# Exploring substitutions in a nanobody against FliT

The target is flagellar protein FliT from [Clostridium] aminophilum.

Target sequence: MAVVENDNLIEQVAILLQRRYNIFTEILNLTNDLLEAAGRRDDVSVSLLLDMRQESLEKCEENWQELRQLGENPSGEARYLKKLVFQDPDGIEPTNRMEHKILDLRVRLLDRIREVKEKDRMLSLNMAQEKSYYSGRNR

Starting nanobody, numbered sequentially: QVQLVETGGGLVQPGGSLRLSCTASGFTSSAQYMTWYRQAPGKQRELVAVISIILGYTNYTDSVRGRFTISRDNTKNMVYLQMNSLKPEDTAVYYCNVDFTSSWGQGTQVTVSS

The predicted pose of the binder on its target:
């Protein structure tokens, strides 16, 4: 297990947050593709896209574990960054360029996660309705 | 491929409770959704509840909201439906599903009758 040993901790957090944002952008794009494929009743594409989305979700979990490990460092810097990354930014003032970047990444990441959840909710309802259909309409 | 086994059904009086279980087996590497459906004789199979395993939310059809609870064991292979305040209208065969696959189990019969 790698432990951050110098003054690059905040920079590593920024890299991991940017990566997380990119992964959630990937998940959002796949979820939109899923909505389109489900709307066409293209079961083959839906199955393939679910597999691809599962791979991205696994990357997301790996990324989360890396972020957690950085925050579990017992230094005061790690405690400070845990606040910057995981707690409400209200009342947090960035004091340098990197802290500003982290807070900006956090806002963009939270918005992207919200978008994914909204689209996934639509997808689950569309797919569930398709599976509940049919016995009354076959001739 | 995926095999689904539903258990826990039975005969119960109105107002009673049952807990349904679903075991998924086979070579499903990960599930992103688990669902419960039900089908009464002569009716379409209808959605009862869905859990998004990855995003951590649940949703219910209106007729069961507040009475039924979908939940998951800490393993990926097990899902439950807690059914409280049962009504005769809940009488049906109940089926679970994974990732909205076209594979179905035999289901488990729930009968609510005095």
């Amino acid at each position: 297990m790698a432990v951050v040993e110098n003054d690059n901790l905040i920079e590593q957090v920024a890299i991991l947050l940017q990566r997380r944002y990119n992964i959630f952008t990937e998940i959002l794009n796949l979820t939109n593709d899923l909505l389109e494929a489900a709307g066409r009743r293209d079961d083959v594409s839906v199955s393939l896209l679910l597999d691809m989305r599962q791979e991205s979700l696994e990357k997301c979990e790996e990324n989360w574990q890396e972020l957690r490990q950085l925050g579990e460092n017992p230094s005061g810097e790690a405690r400070y960054l845990k606040k910057l990354v995981f707690q409400d930014p209200d009342g947090i003032e960035p004091t340098n360029r990197m802290e500003h970047k982290i807070l900006d990444l956090r806002v963009r990441l939270l918005d992207r996660i919200r978008e994914v959840k909204e689209k996934d909710r639509m997808l689950s309802l569309n797919m569930a309705q398709e599976k509940s259909y049919y016995s009354g309409r076959n001739r | 491929q995926v095999q689904l086994v539903e258990t826990g059904g039975g005969l119960v009086q109105p107002g009673g409770s049952l807990r349904l279980s679903c075991t998924a087996s086979g070579f499903t590497s990960s599930a992103q959704y688990m669902t419960w459906y039900r089908q009464a004789p002569g009716k379409q199979r209808e959605l009862v509840a869905v859990i998004s395993i990855i995003l951590g939310y649940t949703n219910y059809t209106d007729s069961v909201r507040g009475r039924f609870t979908i939940s998951r064991d800490n393993t990926k292979n097990m899902v439950y439906l807690q059914m409280n305040s049962l009504k005769p209208e809940d009488t049906a065969v109940y089926y679970c599903n994974v990732d909205f696959t076209s594979s179905w189990g035999q289901g488990t019969q729930v009968t609510v009758s005095s």

All structures and effects on binding described here are computed rather than measured.

## D99S + F100K

Q: What happens when the binder's CDR3 loses an acid and trades phenylalanine for lysine?

A: The pair is predicted to be damaging. Phe100 lies against target Met127 and Ala128, whereas Lys100 turns to target Leu50 and forms a salt bridge with Asp51. That may be poor compensation for lost hydrophobic packing, though D99S could contribute.

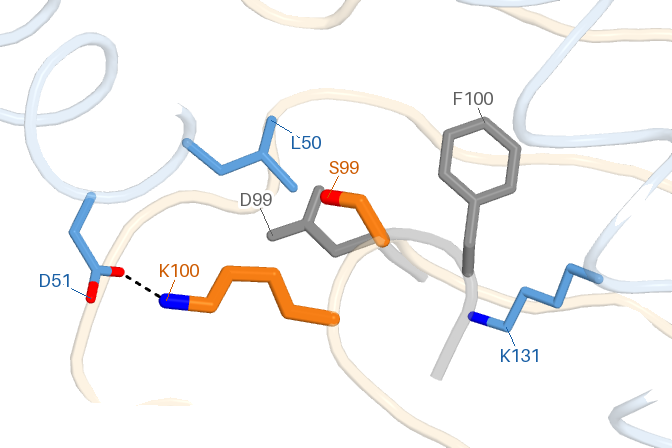
D99S + F100K near target Leu50, Asp51 and Lys131, with the old binder overlaid on the new pose (old side chains gray, new orange, target blue). In every panel, a dashed line is a polar contact in that particular model; a bond that most other predictions lack is treated as absent in the text.

## Y33H + Y57W

Q: Can other rings replace binder Tyr33 in CDR1 and Tyr57 in CDR2?

A: This is a predicted loss. His33 hydrogen-bonds to target Asp120 and Ser124 but gives up Arg53. Trp57 gains packing while losing bonds to the target backbone and Ser124. Either substitution could be responsible.

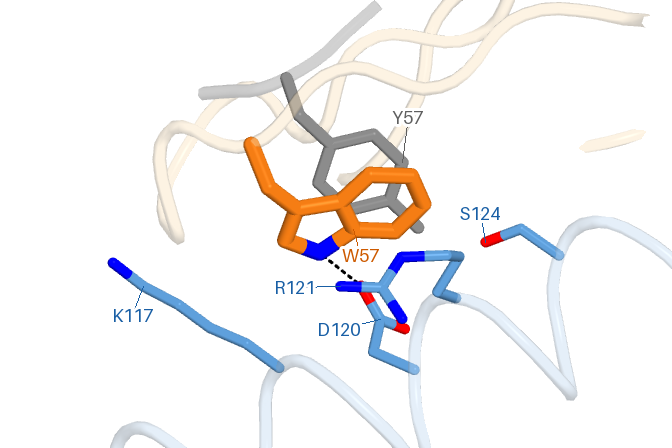
Y57W beside target Lys117, Asp120, Arg121 and Ser124.

## Y57H + S102I

Q: How does histidine at 57 fare alongside isoleucine in CDR3?

A: The pair is predicted to be tolerated, without displacing the incumbent. His57 preserves much of tyrosine's bonding and packing with target Asp120 and Arg121. Ile102, like serine, only grazes target Lys131.

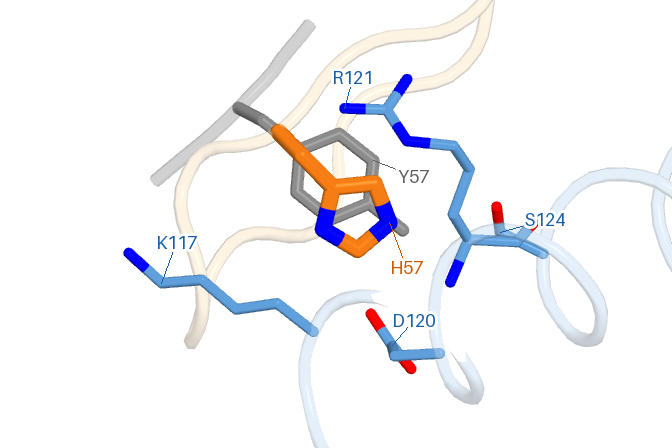
Y57H beside target Lys117, Asp120, Arg121 and Ser124.

## Y33T + S52T

Q: What if threonine enters both CDR1 and CDR2?

A: The predicted loss is large. The candidate removes Tyr33, which bonds to target Arg53 and Asp120, and adds a branch at binder position 52, near Asp120. It cannot be placed reliably on the target, so the cause remains uncertain.

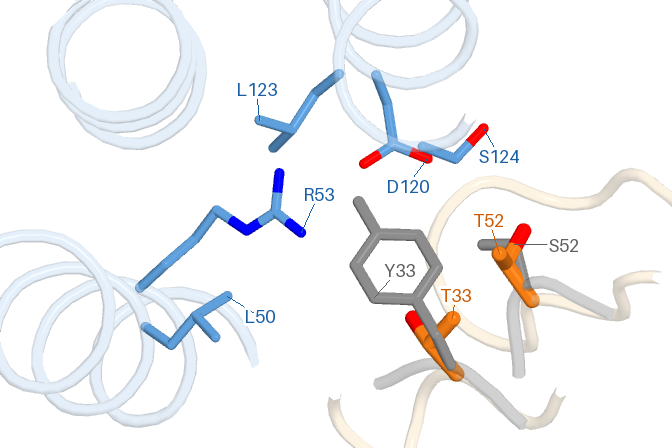
Y33T + S52T overlaid on the earlier pose, near target Arg53, Asp120 and Ser124.

## F100L

Q: Can leucine stand in for CDR3's phenylalanine?

A: It is predicted to be severely damaging. No trustworthy pose emerges, but this lone substitution suggests that hydrophobicity is insufficient here: target Met127 and Ala128 may need phenylalanine's broad, flat surface.

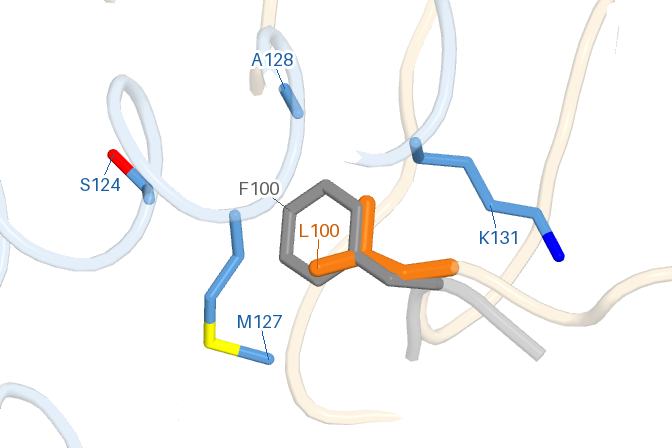
F100L near target Ser124, Met127, Ala128 and Lys131.

## Y57R + T101W

Q: What follows from arginine in CDR2 and tryptophan in CDR3?

A: A large predicted loss follows. Tyr57's place beside target Arg121 goes to another positive residue, while Thr101, at the fringe of target Lys131, becomes bulky. Repulsion or crowding is plausible, but the modelled complex is too uncertain to tell.

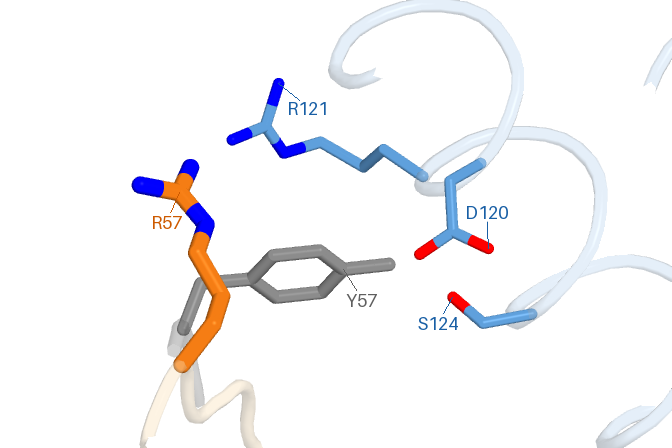
Y57R overlaid on the earlier pose, near target Asp120, Arg121 and Ser124.

## L55F

Q: What does an aromatic ring do at CDR2 position 55?

A: It is predicted to be advantageous, and this candidate replaces the starting design as the incumbent. Phe55 keeps leucine's contacts with target Lys117 and Asp120 and also reaches Val116, probably covering more nonpolar surface on that helix.

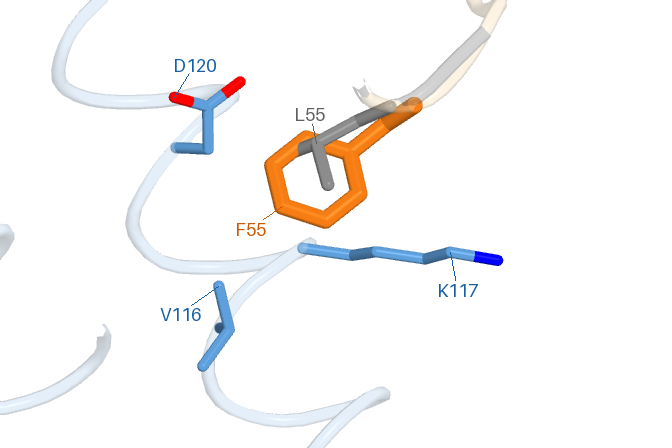
L55F beside target Val116, Lys117 and Asp120.

## Y57D + S102N

Q: How does the incumbent respond to aspartate in CDR2 and asparagine in CDR3?

A: The result is a predicted gain, and both substitutions join L55F in the incumbent. Asp57 surrenders tyrosine's bonds to target Asp120 and Ser124 and sits loosely near Lys117 and Arg121, whose positive charges may suit it. Binder Asn102 now hydrogen-bonds to target Lys131, and the backbone of binder Thr58 to target Arg121. This comparison cannot apportion the credit.

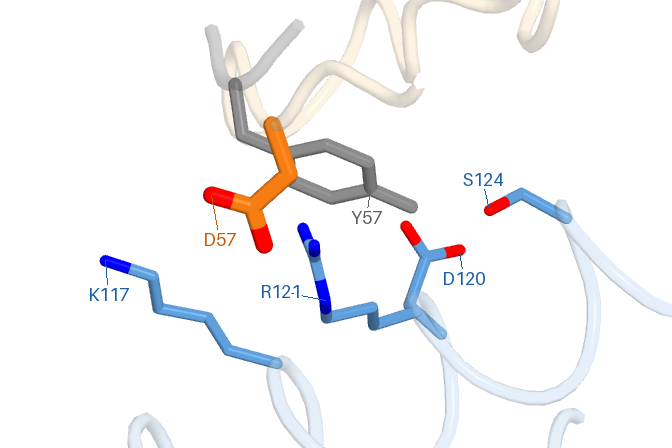
Y57D near target Lys117, Asp120, Arg121 and Ser124.

## Y33S + I54Q

Q: What if CDR1's Tyr33 shrinks to serine while CDR2's Ile54 becomes glutamine?

A: Together they are predicted to be tolerated, and the incumbent stays. Ser33 loses the bonds to target Arg53 and Asp120. However, binder Gln54 still rests on target Leu57 and adds a bond to target Gln54, while binder Ser30 and Gln32 bond to target Asp51 and the Asp120 backbone, respectively. These additions may offset the missing ring.

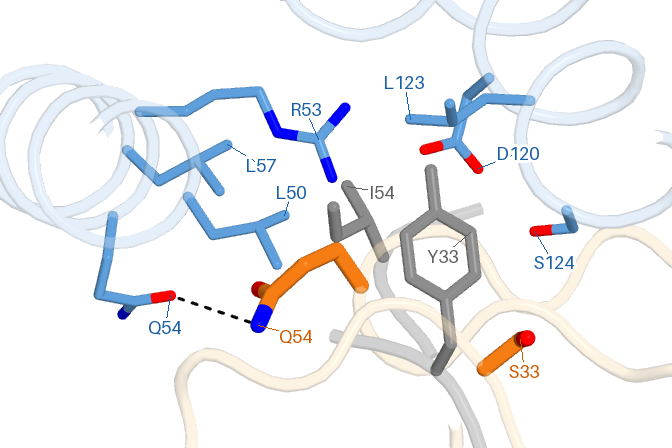
Y33S + I54Q near target Arg53, Gln54, Leu57 and Asp120.

## F55L

Q: With Asp57 now in CDR2, what does restoring Leu55 do?

A: The reversal is predicted to be damaging. Leucine retains target Lys117 but lets go of Val116 and Asp120, supporting the idea that the ring's wider coverage matters.

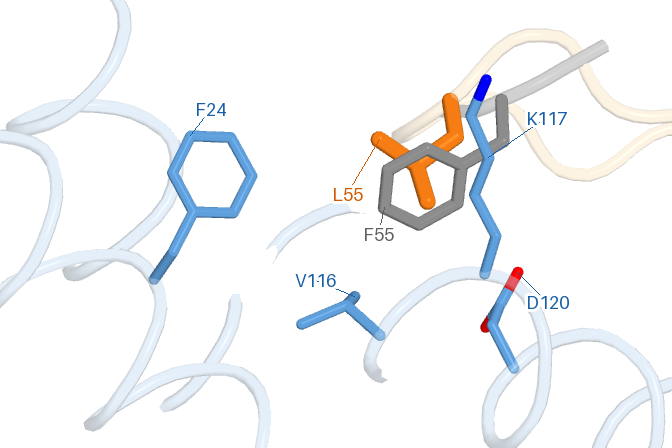
F55L with target Phe24, Val116, Lys117 and Asp120.

## Y33H + D99N

Q: How does histidine at 33 combine with a neutral amide in CDR3?

A: The combination brings a predicted loss. His33 keeps a bond to target Asp120 but misses Arg53 and Leu123, while Asn99 settles against target Leu50. Both His33 candidates lose the Arg53 bond, suggesting insufficient reach, although neither isolates that substitution.

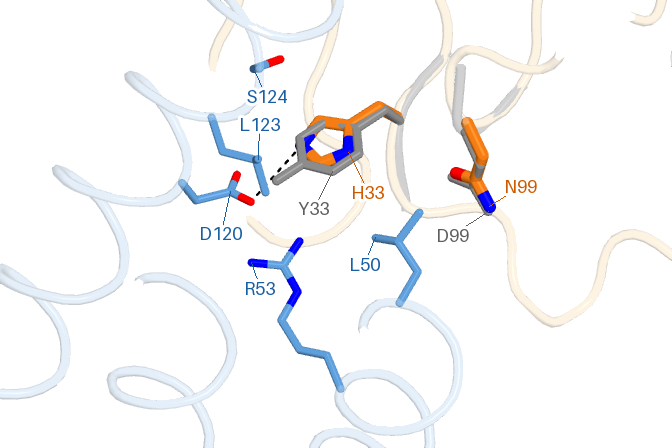
Y33H + D99N near target Leu50, Arg53, Asp120 and Leu123.

## Y33E

Q: Does a negative charge suit binder position 33?

A: Glutamate is predicted to be strongly damaging. It forms a salt bridge with target Arg53 but also approaches negatively charged Asp120, and tyrosine's packing disappears. Repulsion and lost surface probably outweigh the new pairing.

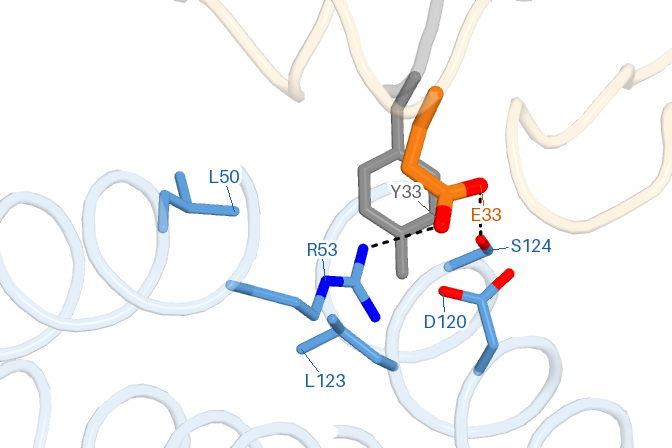
Y33E near target Arg53, Asp120, Leu123 and Ser124.

## Y33R

Q: Does a positive charge suit the same position?

A: Arginine also gives a large predicted loss. It pairs with target Asp120 but loses Arg53, and the pose shifts, drawing binder framework residue Tyr37 away from target Lys131 and Ser132. A site bordered by opposite charges seems to prefer a neutral occupant.

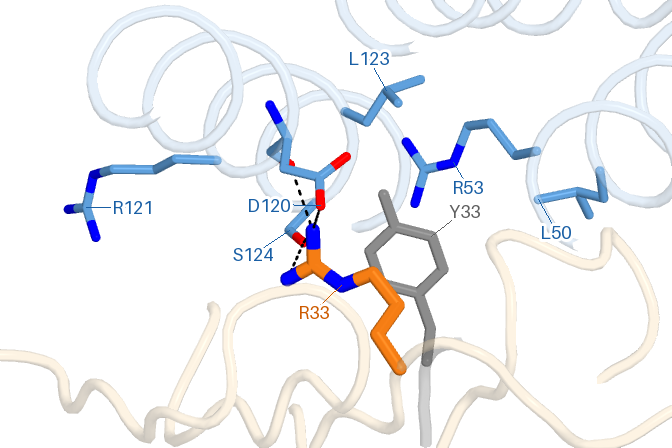
Y33R near target Arg53, Asp120, Arg121 and Ser124.

## F100Q + T101G

Q: What comes of placing glutamine and a flexible glycine in CDR3?

A: The candidate is predicted to be damaging. Phe100 covers target Ser124, Met127 and Ala128, whereas Gln100 finds no lasting partner. Gly101 takes over the backbone bond to target Lys131, and binder Asn102 loses its own bond there. The missing packing is a likely contributor.

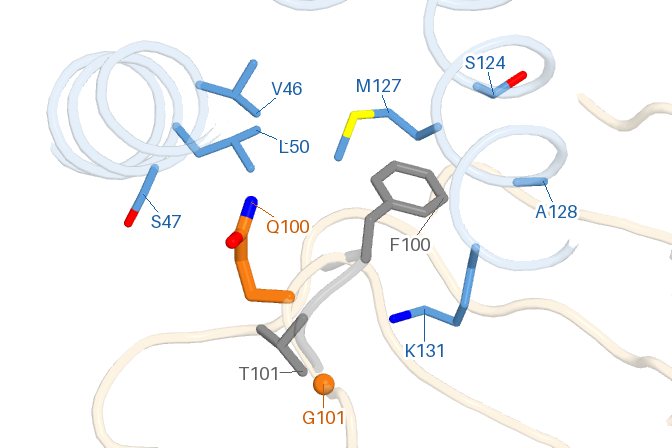
F100Q + T101G near target Ser124, Met127, Ala128 and Lys131.

## N102S

Q: What happens when CDR3 position 102 returns to serine?

A: The reversal is predicted to be tolerated, though the incumbent keeps Asn102. The hydrogen bond to target Lys131 disappears at little apparent cost, as does binder Thr58's bond to target Arg121. This points to Y57D as the main source of the earlier paired gain.

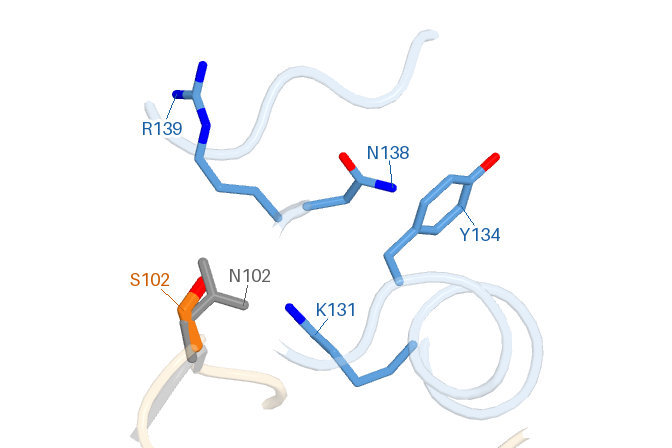
N102S with target Lys131, Tyr134, Asn138 and Arg139.

## S29L + F100L

Q: How do leucines in both CDR1 and CDR3 fare?

A: They produce a large predicted loss. Ser29 only brushes target Gln54, and Leu29 makes no consistent contact. Leu100 keeps target Met127 but trades Ser124, Ala128 and Lys131 for Tyr134 and Arg137. Given its earlier result alone, F100L is the likelier cause.

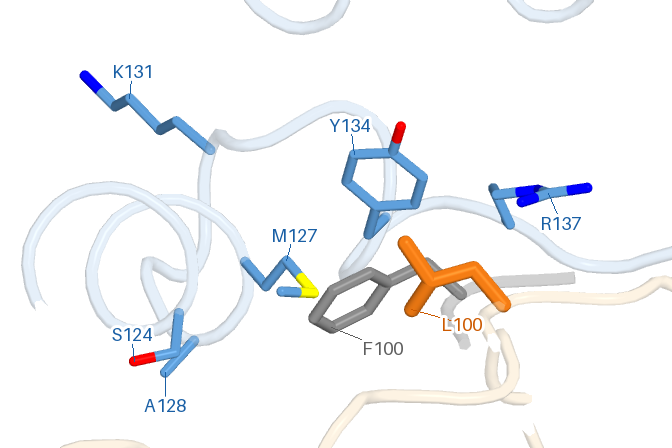
F100L with target Met127, Ala128, Tyr134 and Arg137.

## S29Q

Q: What does a longer polar side chain do at CDR1 position 29?

A: It is predicted to be tolerated, leaving the incumbent in place. Serine's faint contact with target Gln54 gives way to no stable contact, so this position appears peripheral.

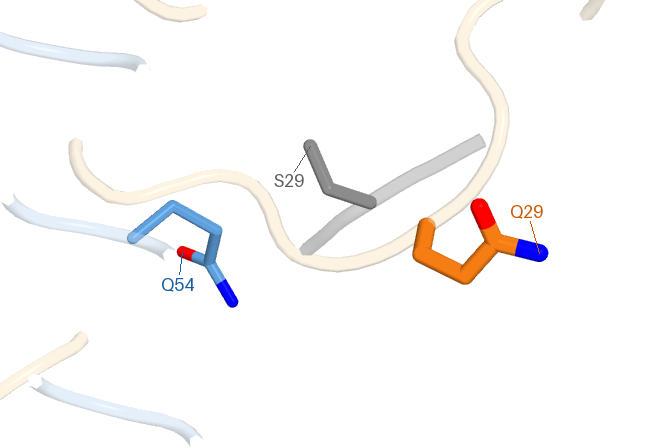
S29Q with target Gln54.

## D99G + F100H

Q: What if CDR3 carries glycine followed by histidine?

A: The pair is predicted to be highly damaging. His100 leaves the target's Met127 and Ala128 patch for Ser47 and Leu50, while Gly99 merely skims target Lys131. A smaller, polar ring seems a poor match for that patch, though glycine may also loosen the loop.

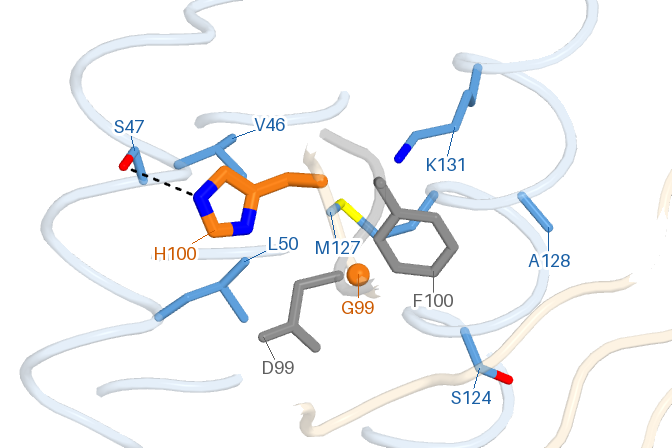
D99G + F100H near target Ser47, Leu50, Met127 and Ala128.

## L55F + Y57D + S102N

The best design overall carries these substitutions. It shows a large predicted gain over the start, with moderate confidence in its modelled interface.

Final sequence: QVQLVETGGGLVQPGGSLRLSCTASGFTSSAQYMTWYRQAPGKQRELVAVISIIFGDTNYTDSVRGRFTISRDNTKNMVYLQMNSLKPEDTAVYYCNVDFTNSWGQGTQVTVSS

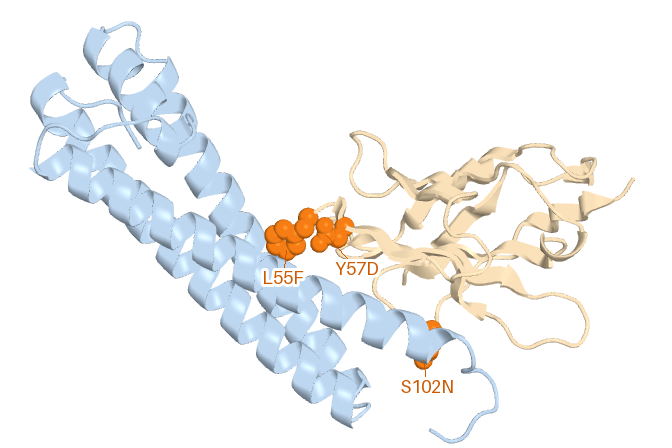
The final complex, with the target pale blue, the binder pale orange and the L55F + Y57D + S102N side chains as orange spheres.

## What FliT wants from a binder

The predictions favor phenylalanine at binder positions 55 and 100, the former against target Val116, Lys117 and Asp120, the latter against Ser124, Met127 and Ala128. Leucine is a predicted loss at both, as is every candidate with a polar or charged residue at 100.

At binder position 33, they favor neutral tyrosine, which spans target Arg53 and Asp120. Charges there are best avoided. Candidates with histidine or threonine also fall behind, and serine is predicted to be tolerated in the one setting tried, alongside I54Q.

At binder position 57, near target Lys117 and Arg121, aspartate appears preferable, while candidates containing tryptophan or arginine are predicted losses. Binder Gln32 and the framework's Tyr37 and Leu47 also support the modelled interface, though alternatives are untested. Positions 29 and 102 look permissive. Overall, the predictions favor keeping the aromatic contacts at 33, 55 and 100, and neither 33 nor 100 benefits from trading its ring for a salt bridge.